The target is a PepSY domain-containing protein from Alphaproteobacteria.

Target sequence: MKKTLLAAIMMLAAVPAFAEPSCNPGAELTPIWQSIKTFEDEGGEVMSFKINGGGCYEIYGKVDGANMEVFFDPNTGEELDRIEA

Starting nanobody, numbered sequentially rather than by an antibody scheme: QVQLQESGGGLVQAGGSLRLSCAASGRTLKGYAMGWFRQAPGKEREFVAAIRWGGAAGYDADSVKGRFAISRDNAKNTVYLQMNSLKPEDTAVYYCAAYRAGTRYYTEENVDYWGQGTQVTVSS

Here is the predicted structure of the unmutated complex.
Amino acid sequence: MKKTLLAAIMMLAAVPAFAEPSCNPGAELTPIWQSIKTFEDEGGEVMSFKINGGGCYEIYGKVDGANMEVFFDPNTGEELDRIEA
Amino acid sequence: QVQLQESGGGLVQAGGSLRLSCAASGRTLKGYAMGWFRQAPGKEREFVAAIRWGGAAGYDADSVKGRFAISRDNAKNTVYLQMNSLKPEDTAVYYCAAYRAGTRYYTEENVDYWGQGTQVTVSS
């Protein structure tokens, strides 16, 4: 008599973690101060700014007492997403 | 303060469709991930779907994957749940949820604002 043990792996779909946006900077980028101004006009406090590894403009700053990473499309200057740091 | 109001619930036959809407008032939901939960009688409230501000592909619970689609219209400050191929098991009160800004996870513990709920009843 052959005994076959099949381990049923139950893979519950995890609630997806935040995935950083990907950007594709073009030949003409929006001025970085537009994204900074947008963030400050909302009451954000900028602590740093960079162009990140995904090619997005990224502000590290404070919003309503929470530290945030906020991502902007460098081609349009529009916010793509934000995440608690 | 944010107030969330669901609409579009009702009675529908199995195999039918409904579209739920959730309008937000009080302030913009910029930076908020939005979601839907549901609670059937005698059961715990369960996650259904979530969507990010920028419209990144929404996440759907396995029980509704391929049948429900979440979307949002940021100009109208509104989130939708398109519900297709409805089954009696989908009968529940459906709640709109706004997660805290910048949330990493779509669990109830991260919900800042709840709607009042809308009843969906799927008959055989």

All structures and effects described here come from computation, not from experiment.

## Mutant 1: R104M

In the binder's CDR3, R104 rests against target I83 and hydrogen-bonds to the backbone of E84. The predicted outcome of R104M is a loss of affinity. The mutant cannot be placed reliably, but methionine's side chain could not donate that hydrogen bond, which may explain the loss. The starting design remains the parent, the best design so far.

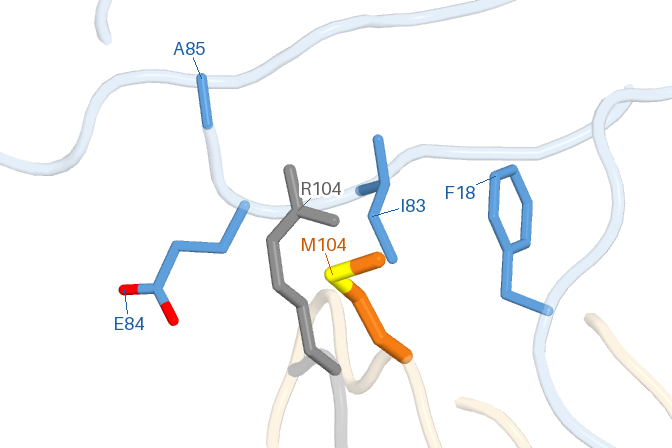
R104M near target F18, I83 and E84, with the old side chain gray, the new one orange and target residues blue. Each close-up shows one of several predicted models, with close polar atoms joined by dashes; the description keeps to bonds found in a majority of the models.

## Mutant 2: R52Y

Binder R52, in CDR2, lies against target F18, forms a salt bridge with D81 and hydrogen-bonds to the R82 backbone. Once R52Y is introduced, the binder is expected to hold the target far more loosely. No dependable binding geometry emerges; a rigid, neutral ring presumably cannot replace a flexible cation beside the aspartate.

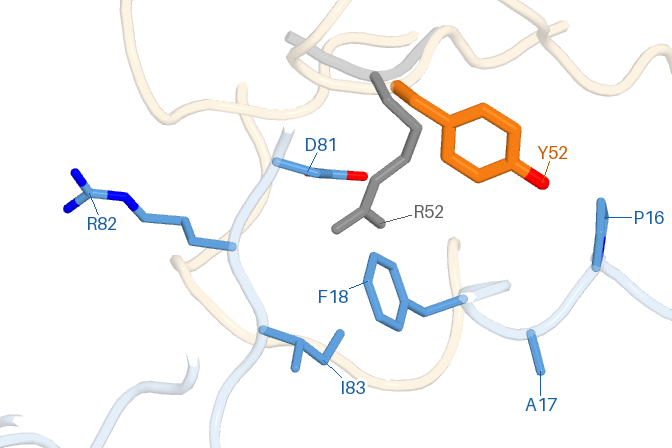
R52Y laid onto the parent's pose, near target F18, D81 and R82.

## Mutant 3: Y59R

Y59, also in CDR2, contacts target P16. The complex bearing Y59R is likely about as tight as the parent's, and the edit is not kept. The arginine finds no stable partner, while binder W53, R104 and Y105 gain contacts with target E79, A17 and P16, respectively, which may compensate.

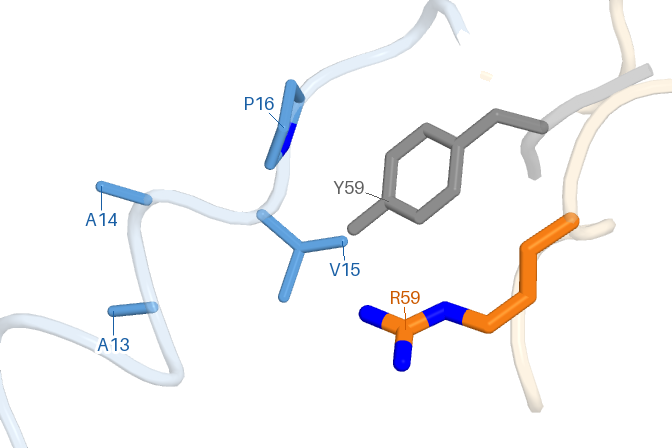
Y59R beside target A13, A14, V15 and P16.

## Mutant 4: Y106V

In CDR3, Y106 likewise leans on target P16. With Y106V, predicted binding goes down. Valine touches target P16 and F18 and makes a main-chain hydrogen bond with P16, so the contacts alone do not explain the decline.

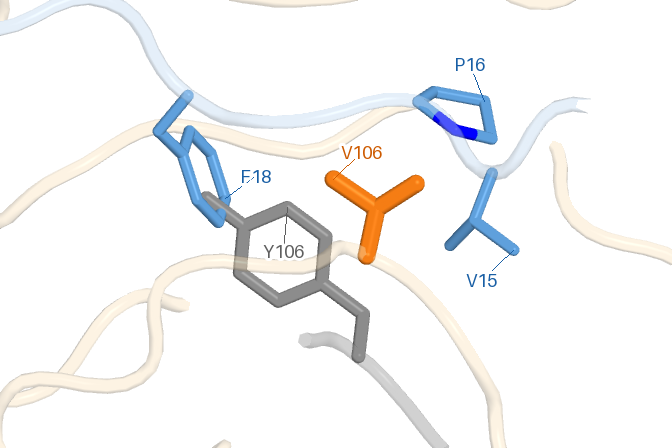
Y106V with target V15, P16 and F18.

## Mutant 5: R104N

A short, polar side chain now replaces binder R104, which contacts target I83 and the E84 backbone. R104N makes computed binding weaker, and the mutant's placement is uncertain. Since hydrophobic methionine also falls short, the position may need arginine's combination of reach, charge and hydrogen bonding.

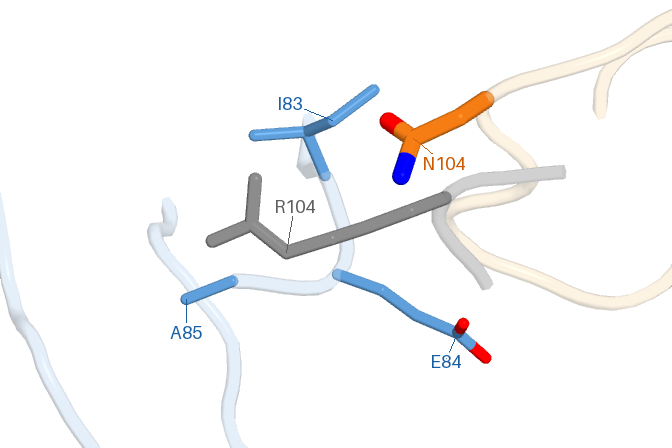
R104N beside target I83, E84 and A85.

## Mutant 6: A101I

A101, in CDR3, only grazes target M68 and E84. For A101I, the prediction is a gain of affinity. Isoleucine settles against target R82, probably burying surface that alanine's methyl group cannot reach. This mutant becomes the parent.

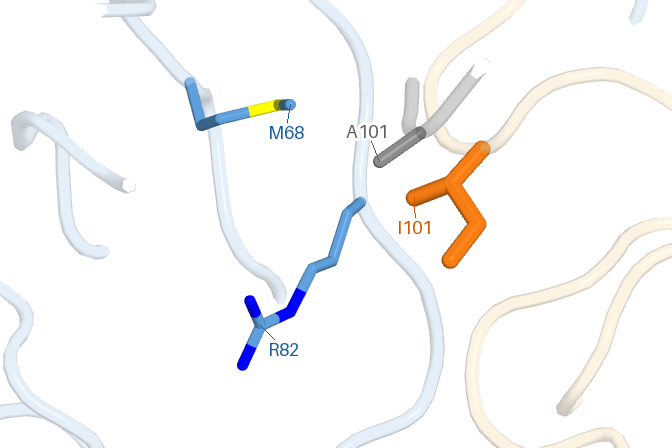
A101I with target M68 and R82.

## Mutant 7: W53S

In the new parent, W53 of CDR2 sits against target L80. With W53S in place, the binder is predicted to bind much as before, and the parent is retained. Serine merely brushes target E79 through R82, and binder R100 loses its salt bridge with target E84. Neither the ring nor that bridge appears essential in this setting.

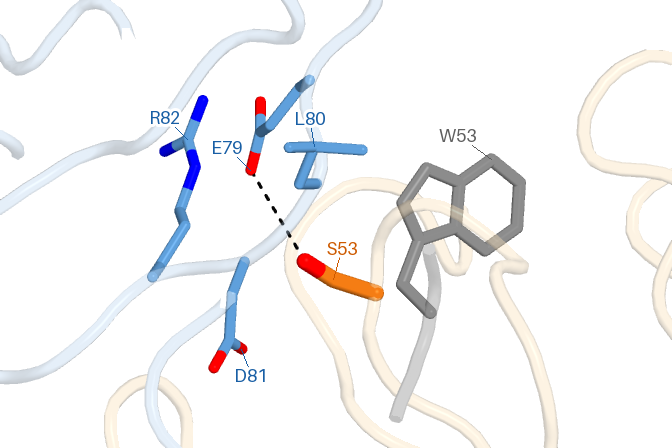
W53S alongside target E79, L80, D81 and R82.

## Mutant 8: Y106I

Binder Y106 now covers target P16, A17 and F18, with a main-chain hydrogen bond to P16. The complex carrying Y106I is likely looser than the parent's. Isoleucine preserves all these contacts, and binder T103 gains one with target F18. The cause is therefore unclear, although a flat ring may fit this surface better than a branched chain.

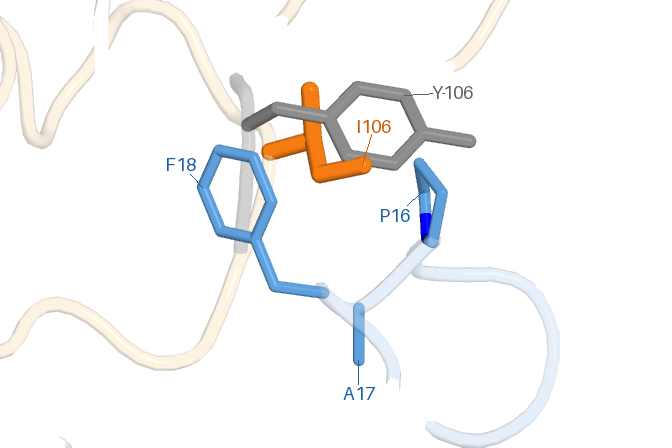
Y106I beside target P16, A17 and F18.

## Mutant 9: R52M

The parent's R52 touches target F18 and pairs with the charge of D81. Modelled binding falls with R52M. Methionine lies against target F18, A19 and D81 but cannot form the salt bridge. Together with R52Y, this suggests that packing is no substitute for a positive charge near D81.

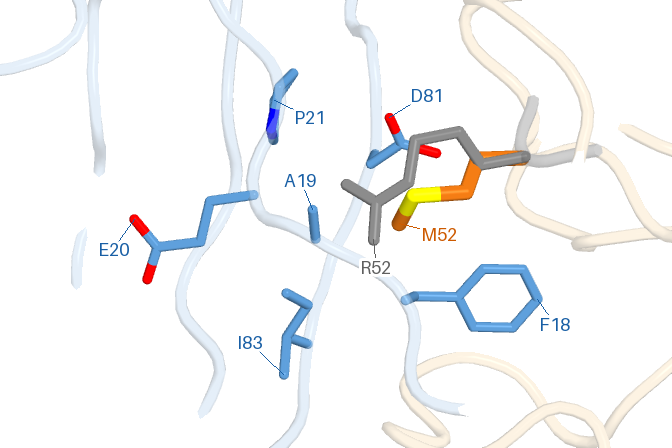
R52M among target F18, A19 and D81.

## Mutant 10: Y105V

Y105, in CDR3, rests on target V15 and A17. Y105V is predicted to weaken binding. Valine keeps no lasting contact, probably because it is too short to reach this nonpolar patch. A contact gained between binder Y59 and target P16 apparently does not make up the difference.

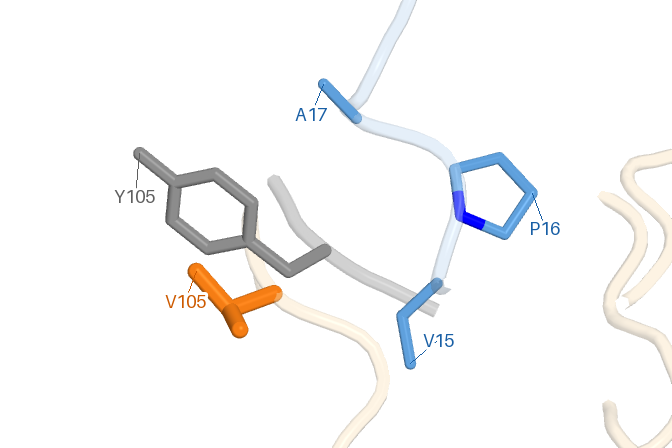
Y105V near target V15, P16 and A17.

## Mutant 11: G102T

G102, in CDR3, shares a main-chain hydrogen bond with target E84. The computed outcome of G102T is a large loss of affinity. The complex cannot be modelled with confidence, but a β-branched residue may crowd the paired backbones or disfavor a loop conformation open to glycine.

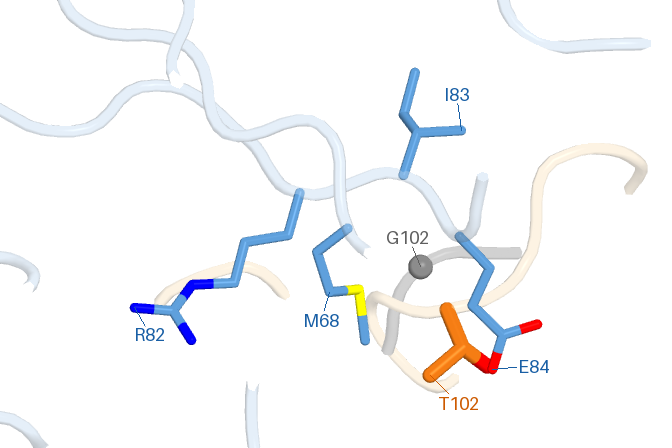
G102T laid onto the parent's pose, near target M68, R82, I83 and E84.

## Mutant 12: Y106V

Y106V is now tested in the parent containing A101I, where the tyrosine spans target P16 to F18. Once the edit is made, the binder is again expected to bind more loosely. Valine keeps the P16 hydrogen bond and touches P16 and F18 but not A17, while binder R104 gains a salt bridge with target E69. Because isoleucine retains A17 and also fares worse, the missing tyrosine ring is the likelier common cause.

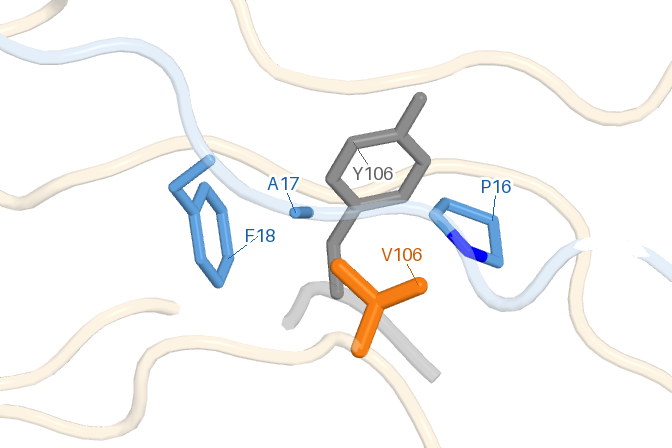
Y106V with target P16, A17 and F18.

## Mutant 13: A33K

A33, in CDR1, touches target F18. The complex formed with A33K is likely tighter than the parent's. Lysine keeps that contact, forms a salt bridge with target D81 and hydrogen-bonds to the R82 backbone, while binder R52 gives up its own bridge to D81. A hydrocarbon stem with a charged tip seems well suited to this mixed aromatic and acidic site. The parent now carries A101I+A33K.

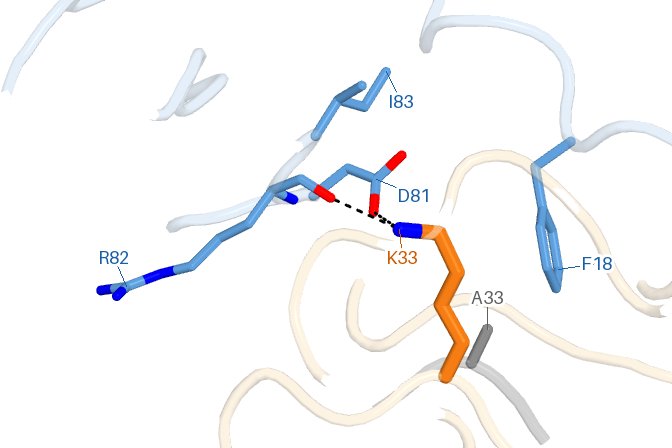
A33K among target F18, D81 and R82.

## Mutant 14: G102R

A long cation replaces binder G102, whose backbone pairs with that of target E84. With G102R, predicted binding drops sharply. Arginine preserves the pairing and adds packing and a salt bridge with E84, but binder K30 loses its bridge to target E42. Accommodating the side chain may shift the binder at a cost exceeding the local gain.

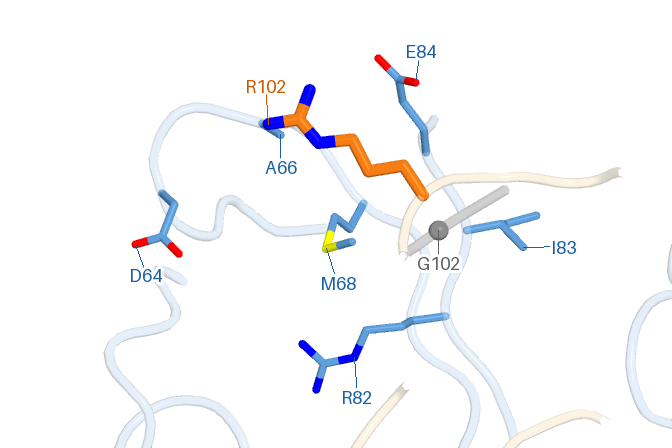
G102R near target D64, M68, I83 and E84.

## Mutant 15: G102H

The same glycine, bonded to the target's E84 backbone, is exchanged for histidine. G102H makes modelled binding far weaker. The hydrogen bond survives and the ring meets target M68, R82 and I83, yet the bridge from binder K30 to target E42 again disappears, consistent with a disturbance spreading beyond CDR3.

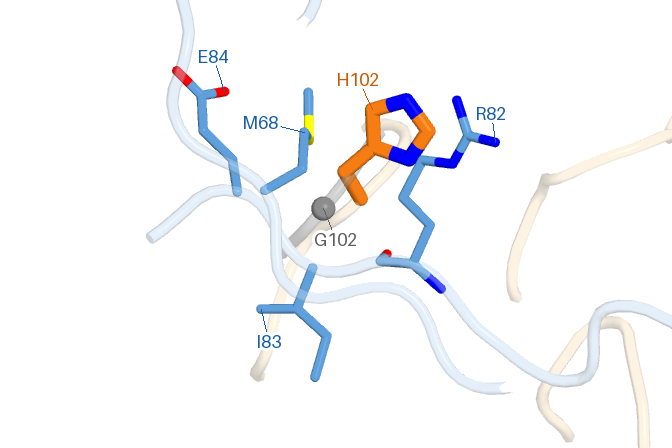
G102H with target M68, R82, I83 and E84.

## Mutant 16: G102Q

Glutamine places a flexible, neutral side chain at binder G102, opposite target E84. The predicted result of G102Q is a large loss of affinity. It keeps the backbone bond and contacts target I83 and E84, but binder K30 once more loses its bridge to target E42. Four chemically different replacements all fare badly, suggesting that glycine's small size or backbone freedom is what matters.

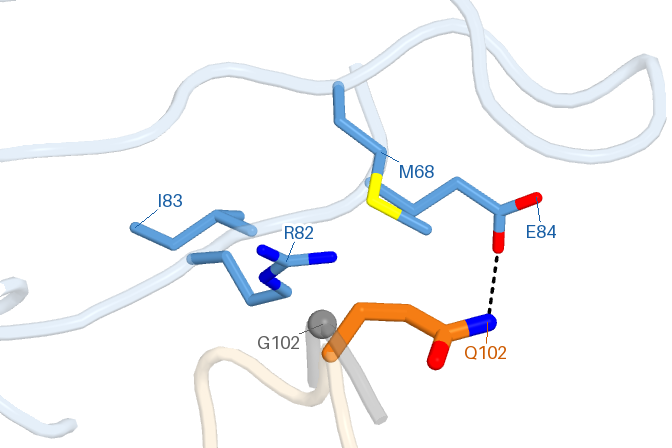
G102Q beside target M68, R82, I83 and E84.

## Mutant 17: G31H

G31, in CDR1, has no consistent contact with the target. Once G31H is introduced, the binder is predicted to bind more tightly. Histidine hydrogen-bonds to target E42 and E79 and lies against R82, so the gain plausibly comes from engaging a polar patch that glycine cannot reach. The edit joins the parent.

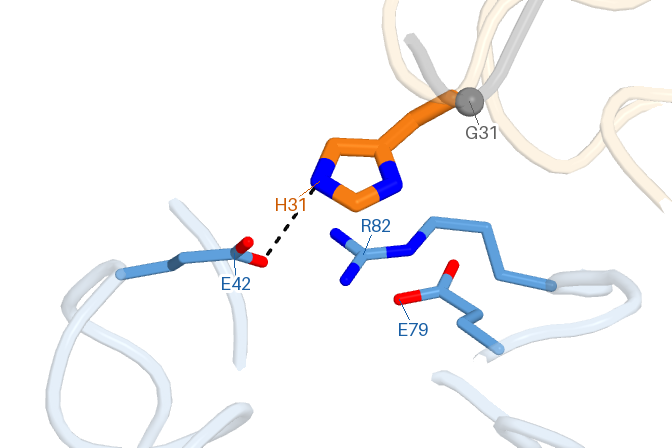
G31H with target E42, E79 and R82.

## Mutant 18: R104Y

In this parent, R104 contacts target I83, hydrogen-bonds to the E84 backbone and pairs its main chain with that of F18. The complex bearing R104Y is likely far looser than the parent's. No trustworthy arrangement is found, but tyrosine, like methionine and asparagine, lacks the long, charged hydrogen-bond donor that this position appears to need.

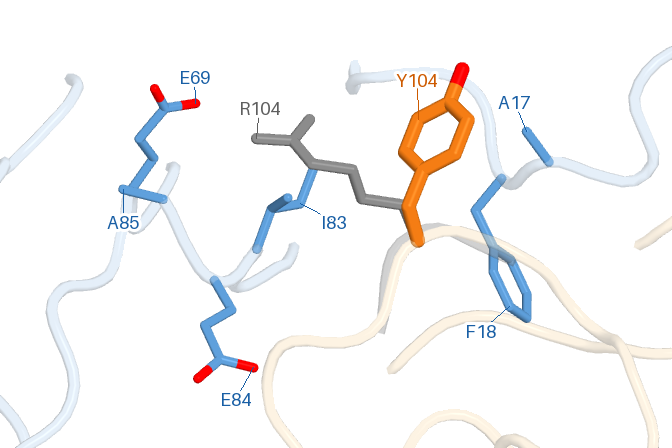
R104Y laid onto the parent's pose, near target F18, E69, I83 and E84.

## The resulting design and the target's preferences

The best design overall carries G31H+A33K+A101I. Its interface is modelled with confidence, and it is predicted to bind far better than the starting nanobody.

Final sequence: QVQLQESGGGLVQAGGSLRLSCAASGRTLKHYKMGWFRQAPGKEREFVAAIRWGGAAGYDADSVKGRFAISRDNAKNTVYLQMNSLKPEDTAVYYCAAYRIGTRYYTEENVDYWGQGTQVTVSS

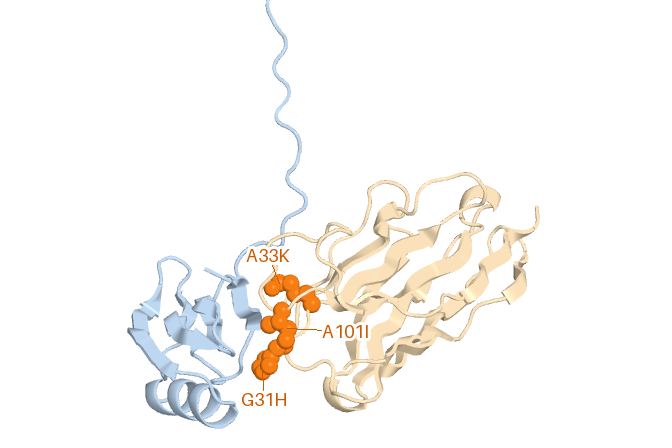
The final complex, with the target pale blue, the binder pale orange and the side chains changed by G31H+A33K+A101I as orange spheres.

The predictions favor a binder that engages two stretches of the target together: the nonpolar loop from V15 to A19 and the largely acidic segment from E79 to E84. On the loop, they favor tyrosines at binder positions 105 and 106, with target F18 surrounded by binder K33, A50, R52, Y59, Y99 and Y106. Along the acidic segment, they favor lysine at 33 to pair with D81, isoleucine at 101 against R82, and arginine at 104 to reach I83 and the E84 backbone. Histidine at 31 adds hydrogen bonds to target E42 and E79, beside the salt bridge from binder K30. Arginine is also preferred at 52, although it is tested only before K33 takes over the bridge to D81.

The edits to avoid are those that replace the binder's G102, neutralize R52 or R104, or trade Y105 or Y106 for a branched aliphatic residue. Positions 53 and 59 each tolerate the one replacement tried. All the predicted gains come from enlarging small residues, but position 102 marks the limit of that rule: where the two backbones pair, glycine is favored even over side chains that add contacts.